The target is Hcp from Caenispirillum bisanense, a component of the bacterial type VI secretion system.

Target sequence: MAIILLKIPTGDSTWVEGESTLVGYEKLLVVEQVSYDIEVEAELHVEGRRTVHAPHLEHVMIERKLDRGSAEITRSLLSTRVSKYPWSLLFFKAAGAENAMVKHFMTMKLHRALIGMQSITVEDGDIQETLEVSAAAIEWEYTAFDSGQGARGKTSFTFDVQAGRVI

The starting design is a 71-residue minibinder: SSVVYKVEIKISFRPDDDDDEELETITIEVSEDEVEDFVELLFKLVADALKQGINLTIRITRKEQPDEDEQ

This is the structural model for those sequences.
């Protein structure tokens, strides 16, 4: 089972507080699923040439259960247009047995993030929240761990969404 | 100099079998000084729907207003 946490900064050391109880990551927003598509269109011309267009990424979709952070997310959507600080999605994997220990192996940063839509659905006694988020750039940071469980280093790359290219 | 956001609220009941006739779209404008009261209203609606077993979807979409001026 993967654990996904979201940090939405509101200042230098403040953020929208959620309900995470993960040690070292308390009060981050708990996320159930993150999804996005990167698409490359290619056209085949009659004479056999191919035109390949730049990659395109429209939105990052974040799915989560409603919690105490949700009102602040709505307030941020209504009051703020573009985030000054990058949003961070933190991805954890189980290390060995059950939930005895989890490792933060990847971070997805959304630069100049903007919430385009918030959907809250009450269904079957449950409350789900979906966020549609755009960004000017998306950065992935992957942390490699060796067999000693120490972090060996980070590999990262950035996709400039507006230009449609890796930088 | 107030910023006004248009909020689109879609309210749908989920009768079984793909009936969307209960979908209703309400577009309202929320000024910055109304945001807190509006958020409280939204979350009261959600809480009431949960208590009553009503299936409800509220979709909030941000619409740009032309000028930002201020003052």
């Amino acid at each position: 089972m993967a654990i996904i946490l979201l940090k939405i900064p509101t200042g230098d050391s403040t953020w929208v507080e959620g309900e995470s109880t993960l040690v070292g990551y308390e009060k981050l927003l708990v996320v159930e699923q993150v999804s996005y598509d990167i698409e490359v269109e290619a056209e085949l011309h009659v004479e056999g040439r191919r035109t390949v267009h730049a990659p395109h990424l429209e939105h990052v979709m974040i799915e989560r259960k409603l919690d105490r952070g949700s009102a602040e997310i709505t307030r941020s959507l209504l009051s703020t247009r573009v985030s000054k600080y990058p949003w961070s999605l933190l991805f954890f994997k189980a290390a060995g047995a059950e939930n005895a220990m989890v490792k933060h192996f990847m971070t997805m940063k959304l630069h100049r993030a903007l919430i385009g839509m918030q959907s809250i659905t009450v269904e079957d006694g449950d409350i789900q929240e979906t966020l549609e988020v755009s960004a000017a750039a998306i950065e992935w940071e992957y942390t490699a761990f060796d067999s000693g469980q120490g972090a060996r280093g980070k590999t990262s790359f950035t996709f400039d969404v507006q230009a449609g290219r890796v930088i | 100099s107030s910023v006004v956001y248009k909020v689109e609220i879609k309210i749908s009941f989920r009768p079984d079998d793909d009936d969307d006739e209960e979908l209703e779209t309400i577009t309202i404008e929320v000024s910055e000084d109304e945001v807190e009261d509006f958020v409280e209203l939204l979350f009261k609606l959600v809480a009431d729907a949960l208590k009553q077993g009503i299936n409800l979807t509220i979709r909030i979409t941000r619409k740009e207003q032309p000028d930002e001026d201020e003052q």

The site combines a helical stretch of the target, from S70 to L78, a loop at S79 and T80, and a strand running from L114 to E123. The binder lays its helix across this surface and pairs its third strand with the target's strand. Below, positions up to 63 belong to the binder, and residues from L66 upward belong to the target. All structures and outcomes are model predictions, so experiments might show something different.

## Variant 1: positions 5 and 43

The mutations are Y to W at position 5 and F to Y at position 43. Y5 rests against the target's L78 and hydrogen bonds to the S79 backbone, while F43, on the binder's helix, sits among L66, S70, A71 and I120.

The modelled interaction gets stronger, and this becomes the running best. W5 hydrogen bonds to T80. Y43 keeps the old ring's neighbours and adds hydrogen bonds to T74 and the S70 backbone. Its hydroxyl plausibly suits this partly polar pocket, though W5 may share the credit.

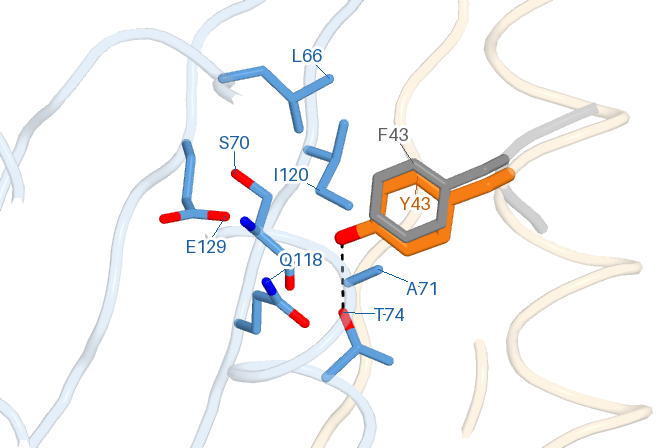
F to Y at position 43 near L66, S70, A71, T74 and I120, with the old side chain gray, the new one orange and target residues blue. Only one of the repeated predictions is pictured each time, with dashes for its possible hydrogen bonds; the description keeps to bonds found in a majority of the models.

## Variant 2: positions 14 and 58

Next come R to E at position 14 and I to V at position 58. The loop residue R14 forms a salt bridge with the target's E123, and I58 pairs backbone to backbone with I120.

The modelled interaction is essentially unchanged, so the running best stays. E14 loses the bridge, while V58 keeps the pairing. Either both mutations matter little or their effects cancel.

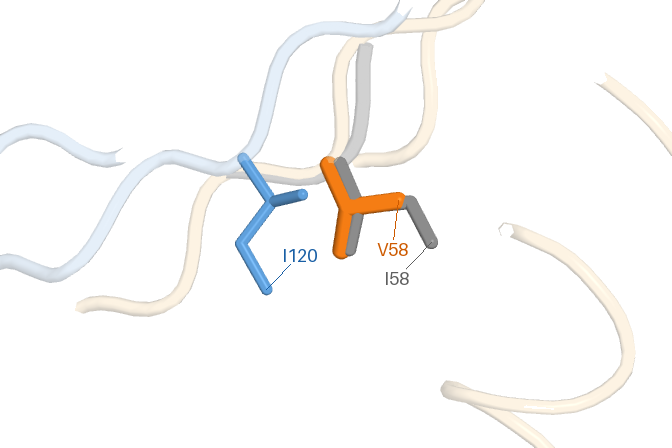
I to V at position 58, beside the target's I120.

## Variant 3: positions 7 and 42

This variant changes V to I at position 7 and L to Q at position 42. V7 contacts the target's L78, and L42 grazes T74.

The modelled interaction weakens, and both are dropped. Q42 gains a hydrogen bond to T74, but I7 leaves L78 and W5 loses its bond to T80. A new hydrogen bond need not repay the cost of putting a polar group where leucine was.

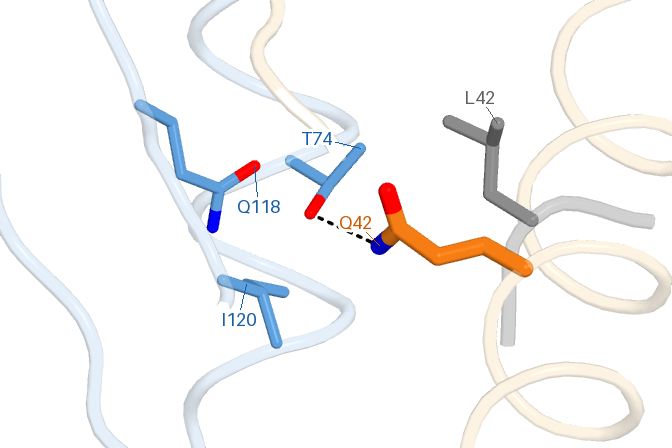
L to Q at position 42, with the target's T74, Q118 and I120.

## Variant 4: positions 3, 43, 46 and 56

The mutations are V to T at position 3, Y to L at 43, V to A at 46 and L to R at 56. V3 has no lasting target contact, Y43 occupies its pocket, V46 touches I120 and I127, and L56 lies against V122 and pairs with its backbone.

The modelled interaction is far weaker, and the binder cannot be placed reliably. Shrinking interface side chains and putting a charge beside V122 are all plausible causes.

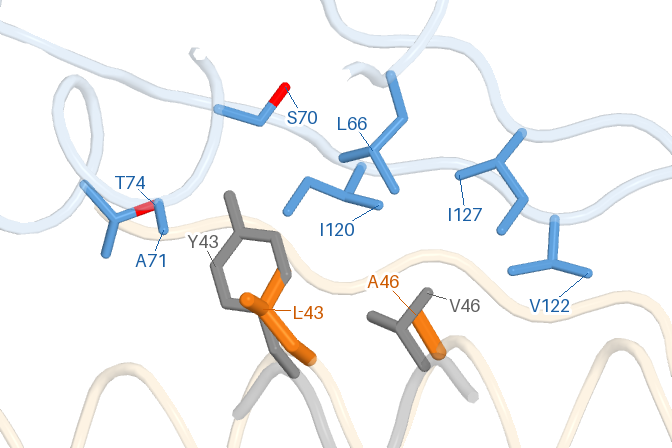
Y to L at position 43 and V to A at position 46, with the target's L66, S70, T74, I120 and I127.

## Variant 5: positions 3, 35 and 58

V to T at position 3 and I to V at position 58 return, with V to G at position 35. V3 is off the target, I58 pairs with I120, and V35 leans on R75 and L78.

This combination strengthens the modelled interaction and is the new running best. T3 reaches the target's T80, G35 only skims L78, and V58 stays paired. W5 now lies against L77 and L78, perhaps helped by the room glycine leaves, although those contacts also appeared in variant 2 without it.

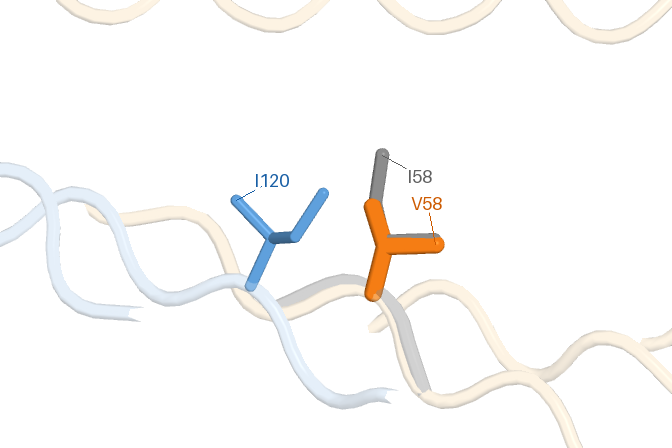
I to V at position 58, next to the target's I120.

## Variant 6: positions 28 and 55

The mutations are I to F at position 28, in the second strand and without steady target contact, and N to I at position 55, which touches the target's E123.

The modelled interaction gets stronger, and both are carried forward. F28 stays off the target and I55 still touches E123. Elsewhere, W5 meets S79, and R62 hydrogen bonds to the L77 and S79 backbones. The direct contacts explain little; isoleucine's preference for strands may help steady the binder's pairing edge.

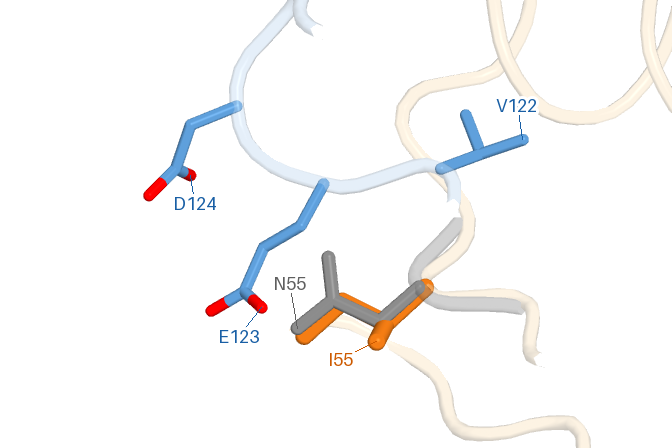
N to I at position 55, with the target's V122, E123 and D124.

## Variant 7: positions 3 and 32

Here the changes are T to L at position 3 and E to Y at position 32. T3 brushes the target's T80. E32, in this running best, sits against S79 and T80 and hydrogen bonds to the latter's side chain and backbone.

A much weaker modelled interaction results. L3 loses contact, Y32 touches L78 through T80 without the hydrogen bonds, and W5 loses a bond to the L77 backbone. This loop probably suits a carboxylate better than a ring.

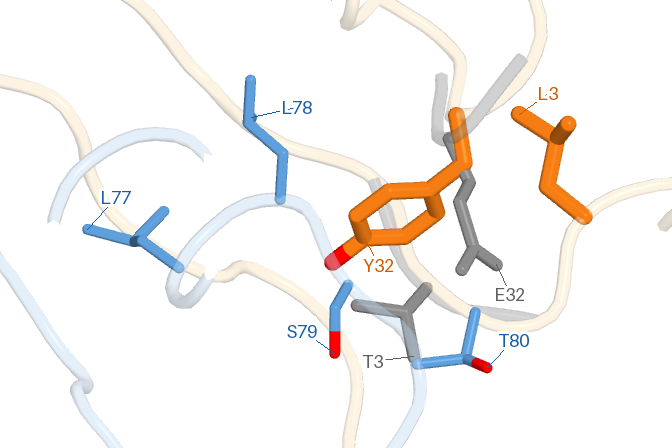
E to Y at position 32 and T to L at position 3, with the target's L77, L78, S79 and T80.

## Variant 8: positions 49 and 57

This variant has A to F at position 49 and T to L at position 57. A49 sits against the target's V122, and T57 lightly contacts S119 through T121.

The modelled interaction gets weaker. Despite its size, F49 only grazes V122, and L57 adds nothing new. The ring may fit poorly where alanine sat, or the strand may miss threonine's branched shape.

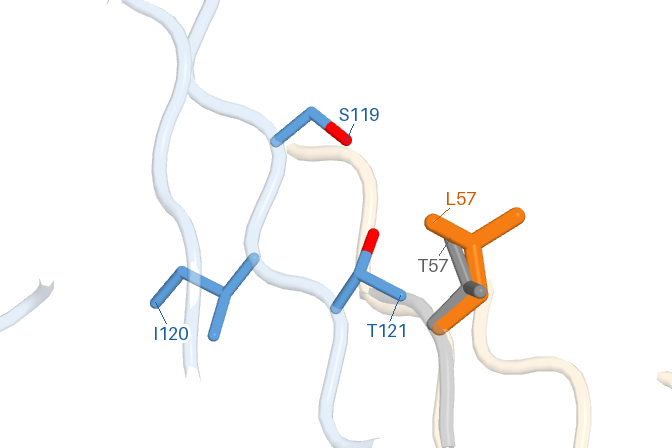
T to L at position 57, opposite the target's S119, I120 and T121.

## Variant 9: positions 56 and 59

Both mutations fall in the third strand: L to E at position 56 and R to Q at position 59. L56 covers and pairs with the target's V122, while R59 lies along M117.

The modelled interaction weakens sharply, leaving no trustworthy arrangement of the complex. As in variant 4, a charge replaces the leucine beside nonpolar V122, a likely problem, though Q59 may contribute too.

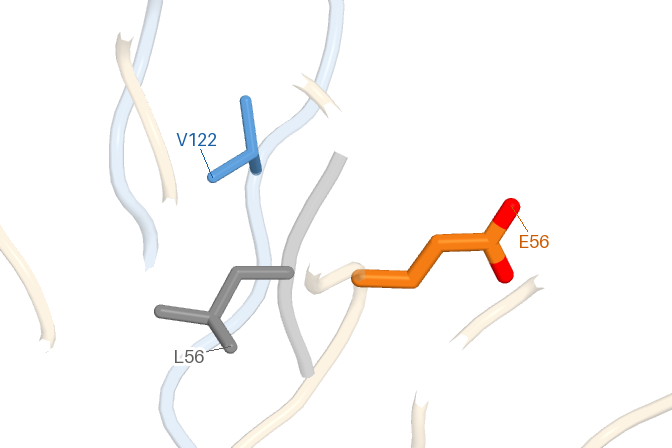
L to E at position 56, beside the target's V122.

## Variant 10: positions 14, 32, 36 and 54

The mutations are R to E at position 14, E to Y at 32, E to D at 36 and I to A at 54. R14 currently has no steady contact, E32 bonds to the target's T80, E36 forms a salt bridge with R75, and I54 skims V122.

The modelled interaction is weaker. E14 and A54 change little locally, but Y32 again lacks the T80 bonds, and D36 loses the bridge. Aspartate keeps the charge yet is probably too short.

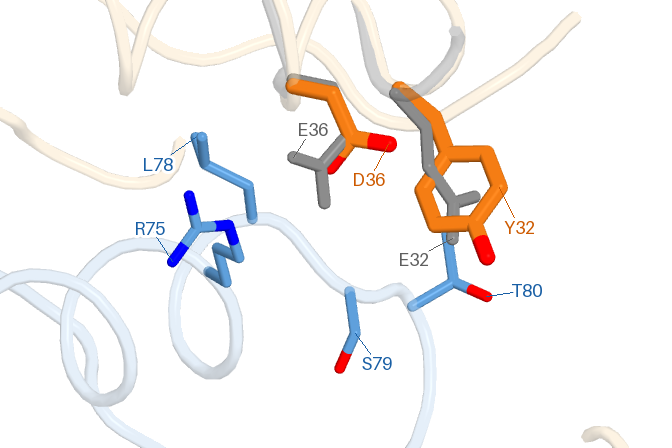
E to Y at position 32 and E to D at position 36, with the target's R75, L78, S79 and T80.

## Variant 11: positions 49 and 59

A to I at position 49 is paired with R to Q at position 59. The old residues touch the target's V122 and M117, respectively.

The modelled interaction becomes far weaker. Both new residues keep those partners, so local contacts do not explain the loss. W5, however, comes away from L77 and L78, suggesting a shift in how the binder sits.

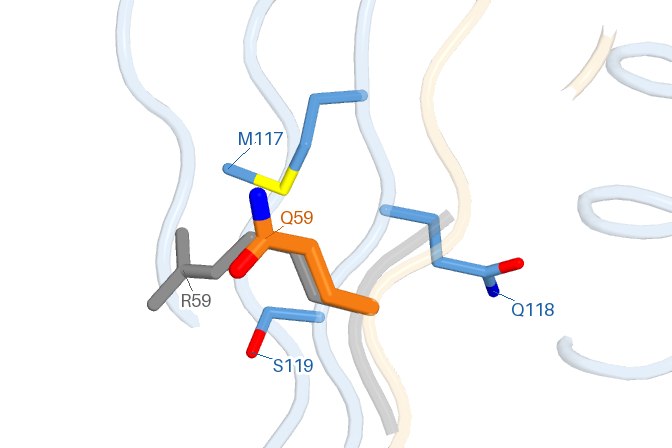
R to Q at position 59, with the target's M117, Q118 and S119.

## Variant 12: positions 32 and 46

The helix takes E to Q at position 32 and V to A at position 46. E32 holds the target's S79 and T80, and V46 contacts I127.

These mutations greatly weaken the modelled interaction. Q32 still hydrogen bonds to T80 but loses the backbone bond and S79, while A46 scarcely reaches V122 and I127. A neutral amide is probably a poorer acceptor here, and alanine may underfill the nonpolar patch.

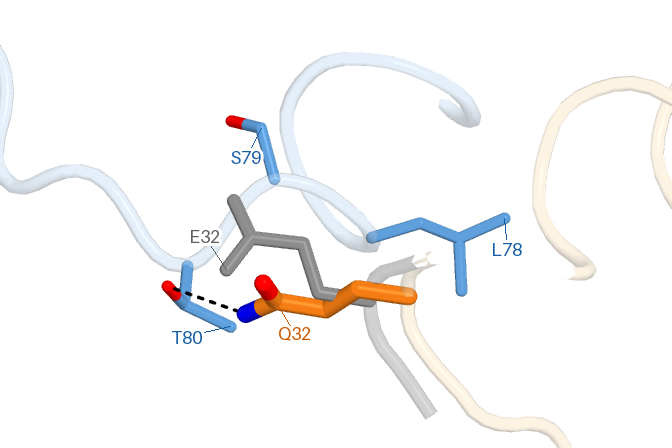
E to Q at position 32, with the target's L78, S79 and T80.

## Variant 13: positions 38, 49, 57 and 59

The mutations are F to W at position 38, A to R at 49, T to V at 57 and R to F at 59. F38 rests on the target's L78, A49 on V122 and R59 on M117, with T57 close to S119 through T121.

Again the modelled interaction is much weaker. F59 touches M117 and S119, but W38, R49 and V57 make only glancing contacts, and W5 leaves L77 and L78. Extra bulk at 38 or 49 may unseat the helix.

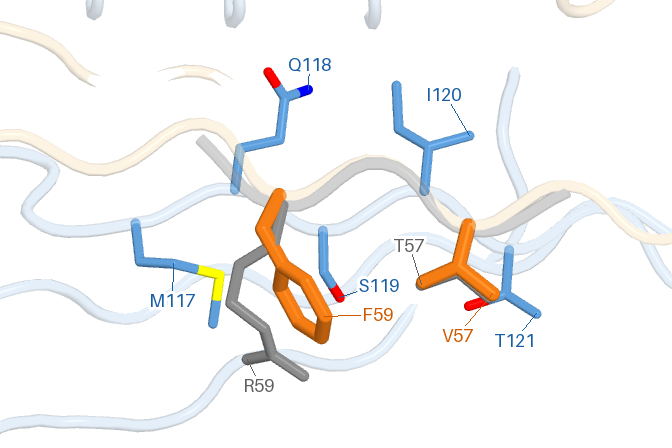
R to F at position 59 and T to V at position 57, along the target's strand from M117 to T121.

## Variant 14: positions 2, 25 and 39

This variant changes S to Y at position 2, T to D at 25 and V to T at 39. Of these, only V39 steadily contacts the target, at T74 and R75.

The modelled interaction gains strength, giving a new running best. Y2 and D25 stay off the interface. T39 adds A71 to its neighbours, and Y43 settles against T74. Threonine keeps valine's shape and may better suit this partly polar surface, though indirect effects of the other mutations are possible.

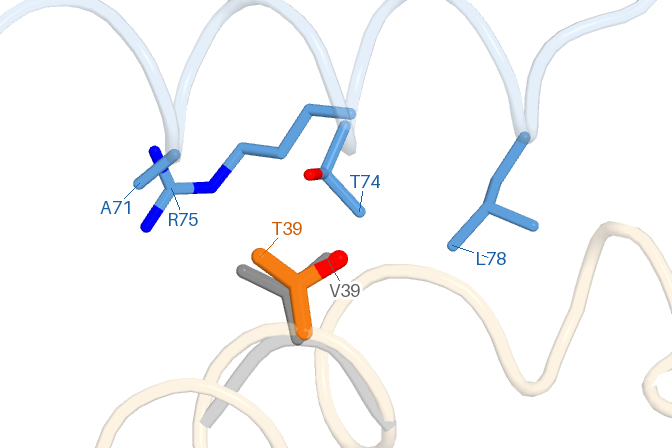
V to T at position 39, with the target's A71, T74, R75 and L78.

## Variant 15: positions 18, 46, 56 and 63

The mutations are D to G at position 18, V to I at 46, L to F at 56 and K to L at 63. D18 and K63 lack steady contacts, V46 touches the target's I127, and L56 lies against V122.

The modelled interaction gets stronger, and this becomes the running best. G18 and L63 remain off the target. I46 spans I120 and I127, F56 retains the contact and pairing with V122, and V58 gains contact with I120 and a hydrogen bond to S119. The larger nonpolar side chains probably fill this patch more completely.

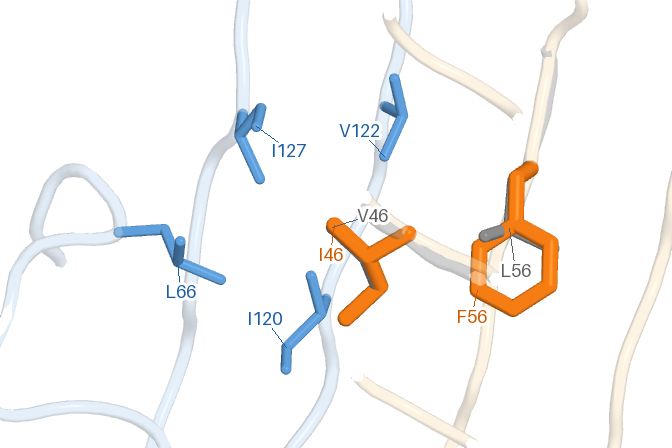
V to I at position 46 and L to F at position 56, with the target's L66, I120, V122 and I127.

## Variant 16: positions 43, 50, 54 and 58

The changes are Y to K at position 43, L to A at 50, I to A at 54 and V to E at 58. Y43 bonds to the target's S70 and T74, L50 covers V122, G125 and I127, I54 grazes V122, and V58 sits against I120.

The modelled interaction gets far weaker, with no dependable placement of the binder. Removing nonpolar bulk while bringing charges into the interface is the likely cause.

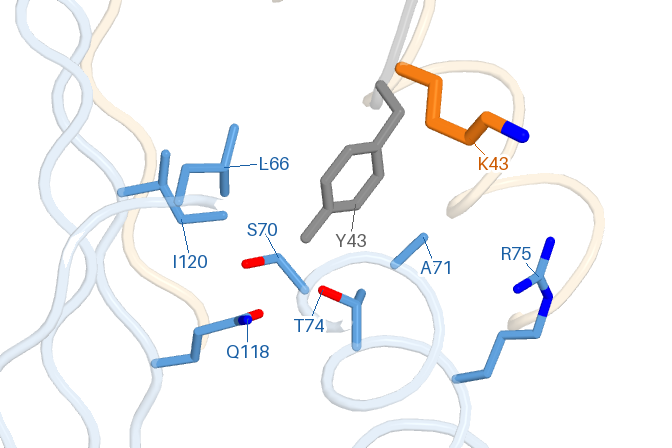
Y to K at position 43, with the target's L66, S70, A71, T74 and I120.

## Variant 17: positions 56 and 58

The mutations are F to Y at position 56 and V to I at position 58. The old residues touch and pair with the target's V122 and I120, respectively.

The modelled interaction weakens greatly. Backbone pairing survives, but I58 loses the I120 side-chain contact and S119 bond, L50 leaves V122, and R14 loses a salt bridge with D124. The hydroxyl may be unwelcome in a nonpolar spot. Isoleucine was tolerated at 58 earlier, so any crowding would depend on its newer neighbours.

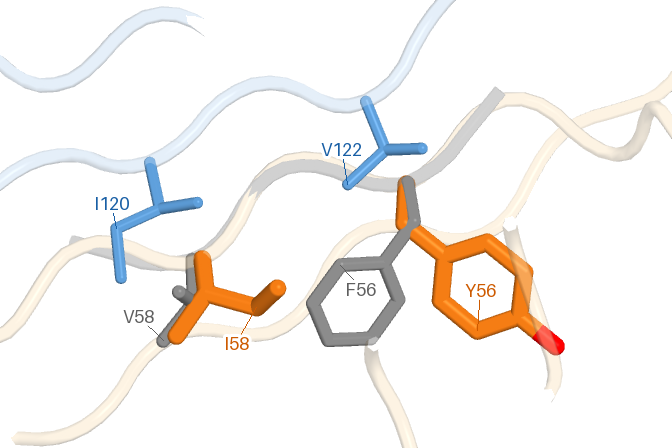
F to Y at position 56 and V to I at position 58, with the target's I120 and V122.

## Variant 18: positions 42, 54 and 60

This variant has L to V at position 42, I to F at 54 and I to M at 60. L42 and I54 lightly touch the target's T74 and V122, while I60 contacts L77 and pairs with Q118.

The result is a far weaker modelled interaction. V42 loses contact and F54 still only skims V122. M60 stays paired but trades L77 for T74 and Q118, and E32 loses a hydrogen bond to T80. Flexible methionine may anchor the strand less well than isoleucine.

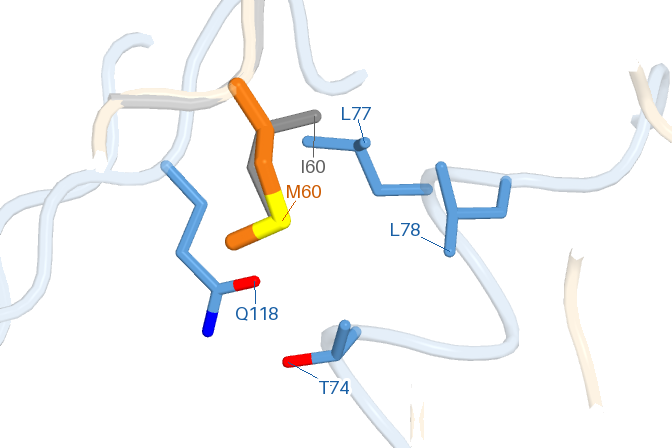
I to M at position 60, with the target's T74, L77, L78 and Q118.

## The resulting design

The overall best is variant 15, which accumulates the mutations of variants 1, 5, 6 and 14 along with its own. Its modelled interaction is far stronger than that of the start, and its interface is predicted with confidence.

Final sequence: SYTVWKVEIKISFRPDDGDDEELEDITFEVSEDEGEDFTELLYKLIADALKQGIIFTVRITRLEQPDEDEQ

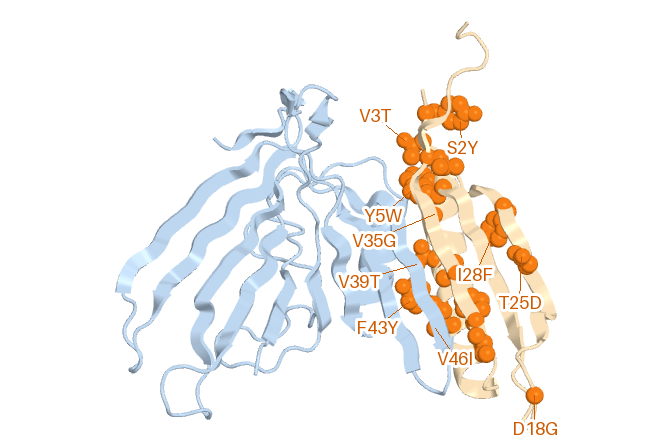
The final complex, with the target pale blue, the binder pale orange and side chains that differ from the start as orange spheres.

## What this target asks of a binder

The predictions favor a binder strand paired with the target's G116, Q118, I120 and V122, through positions 62, 60, 58 and 56. Beside it, the target's I120, V122 and I127 suit closely fitted nonpolar side chains: the binder's I46, L50, F56 and V58, with a small alanine at 49.

Against the target's helix and loop, the models prefer shape combined with well-placed polar groups. The binder's Y43 bonds to S70 and T74, T39 meets T74 and R75, and E36 bridges to R75. W5, F38 and I60 cover the target's L77 and L78, while E32 hydrogen bonds to T80.

The predictions argue against charges at binder positions 43, 56 and 58, a hydroxyl on the ring at 56, shrinking 46, enlarging 49, shortening E36, and replacing E32 or R59. Because the mutations always came in groups, these are patterns across variants, and no single residue's effect is established.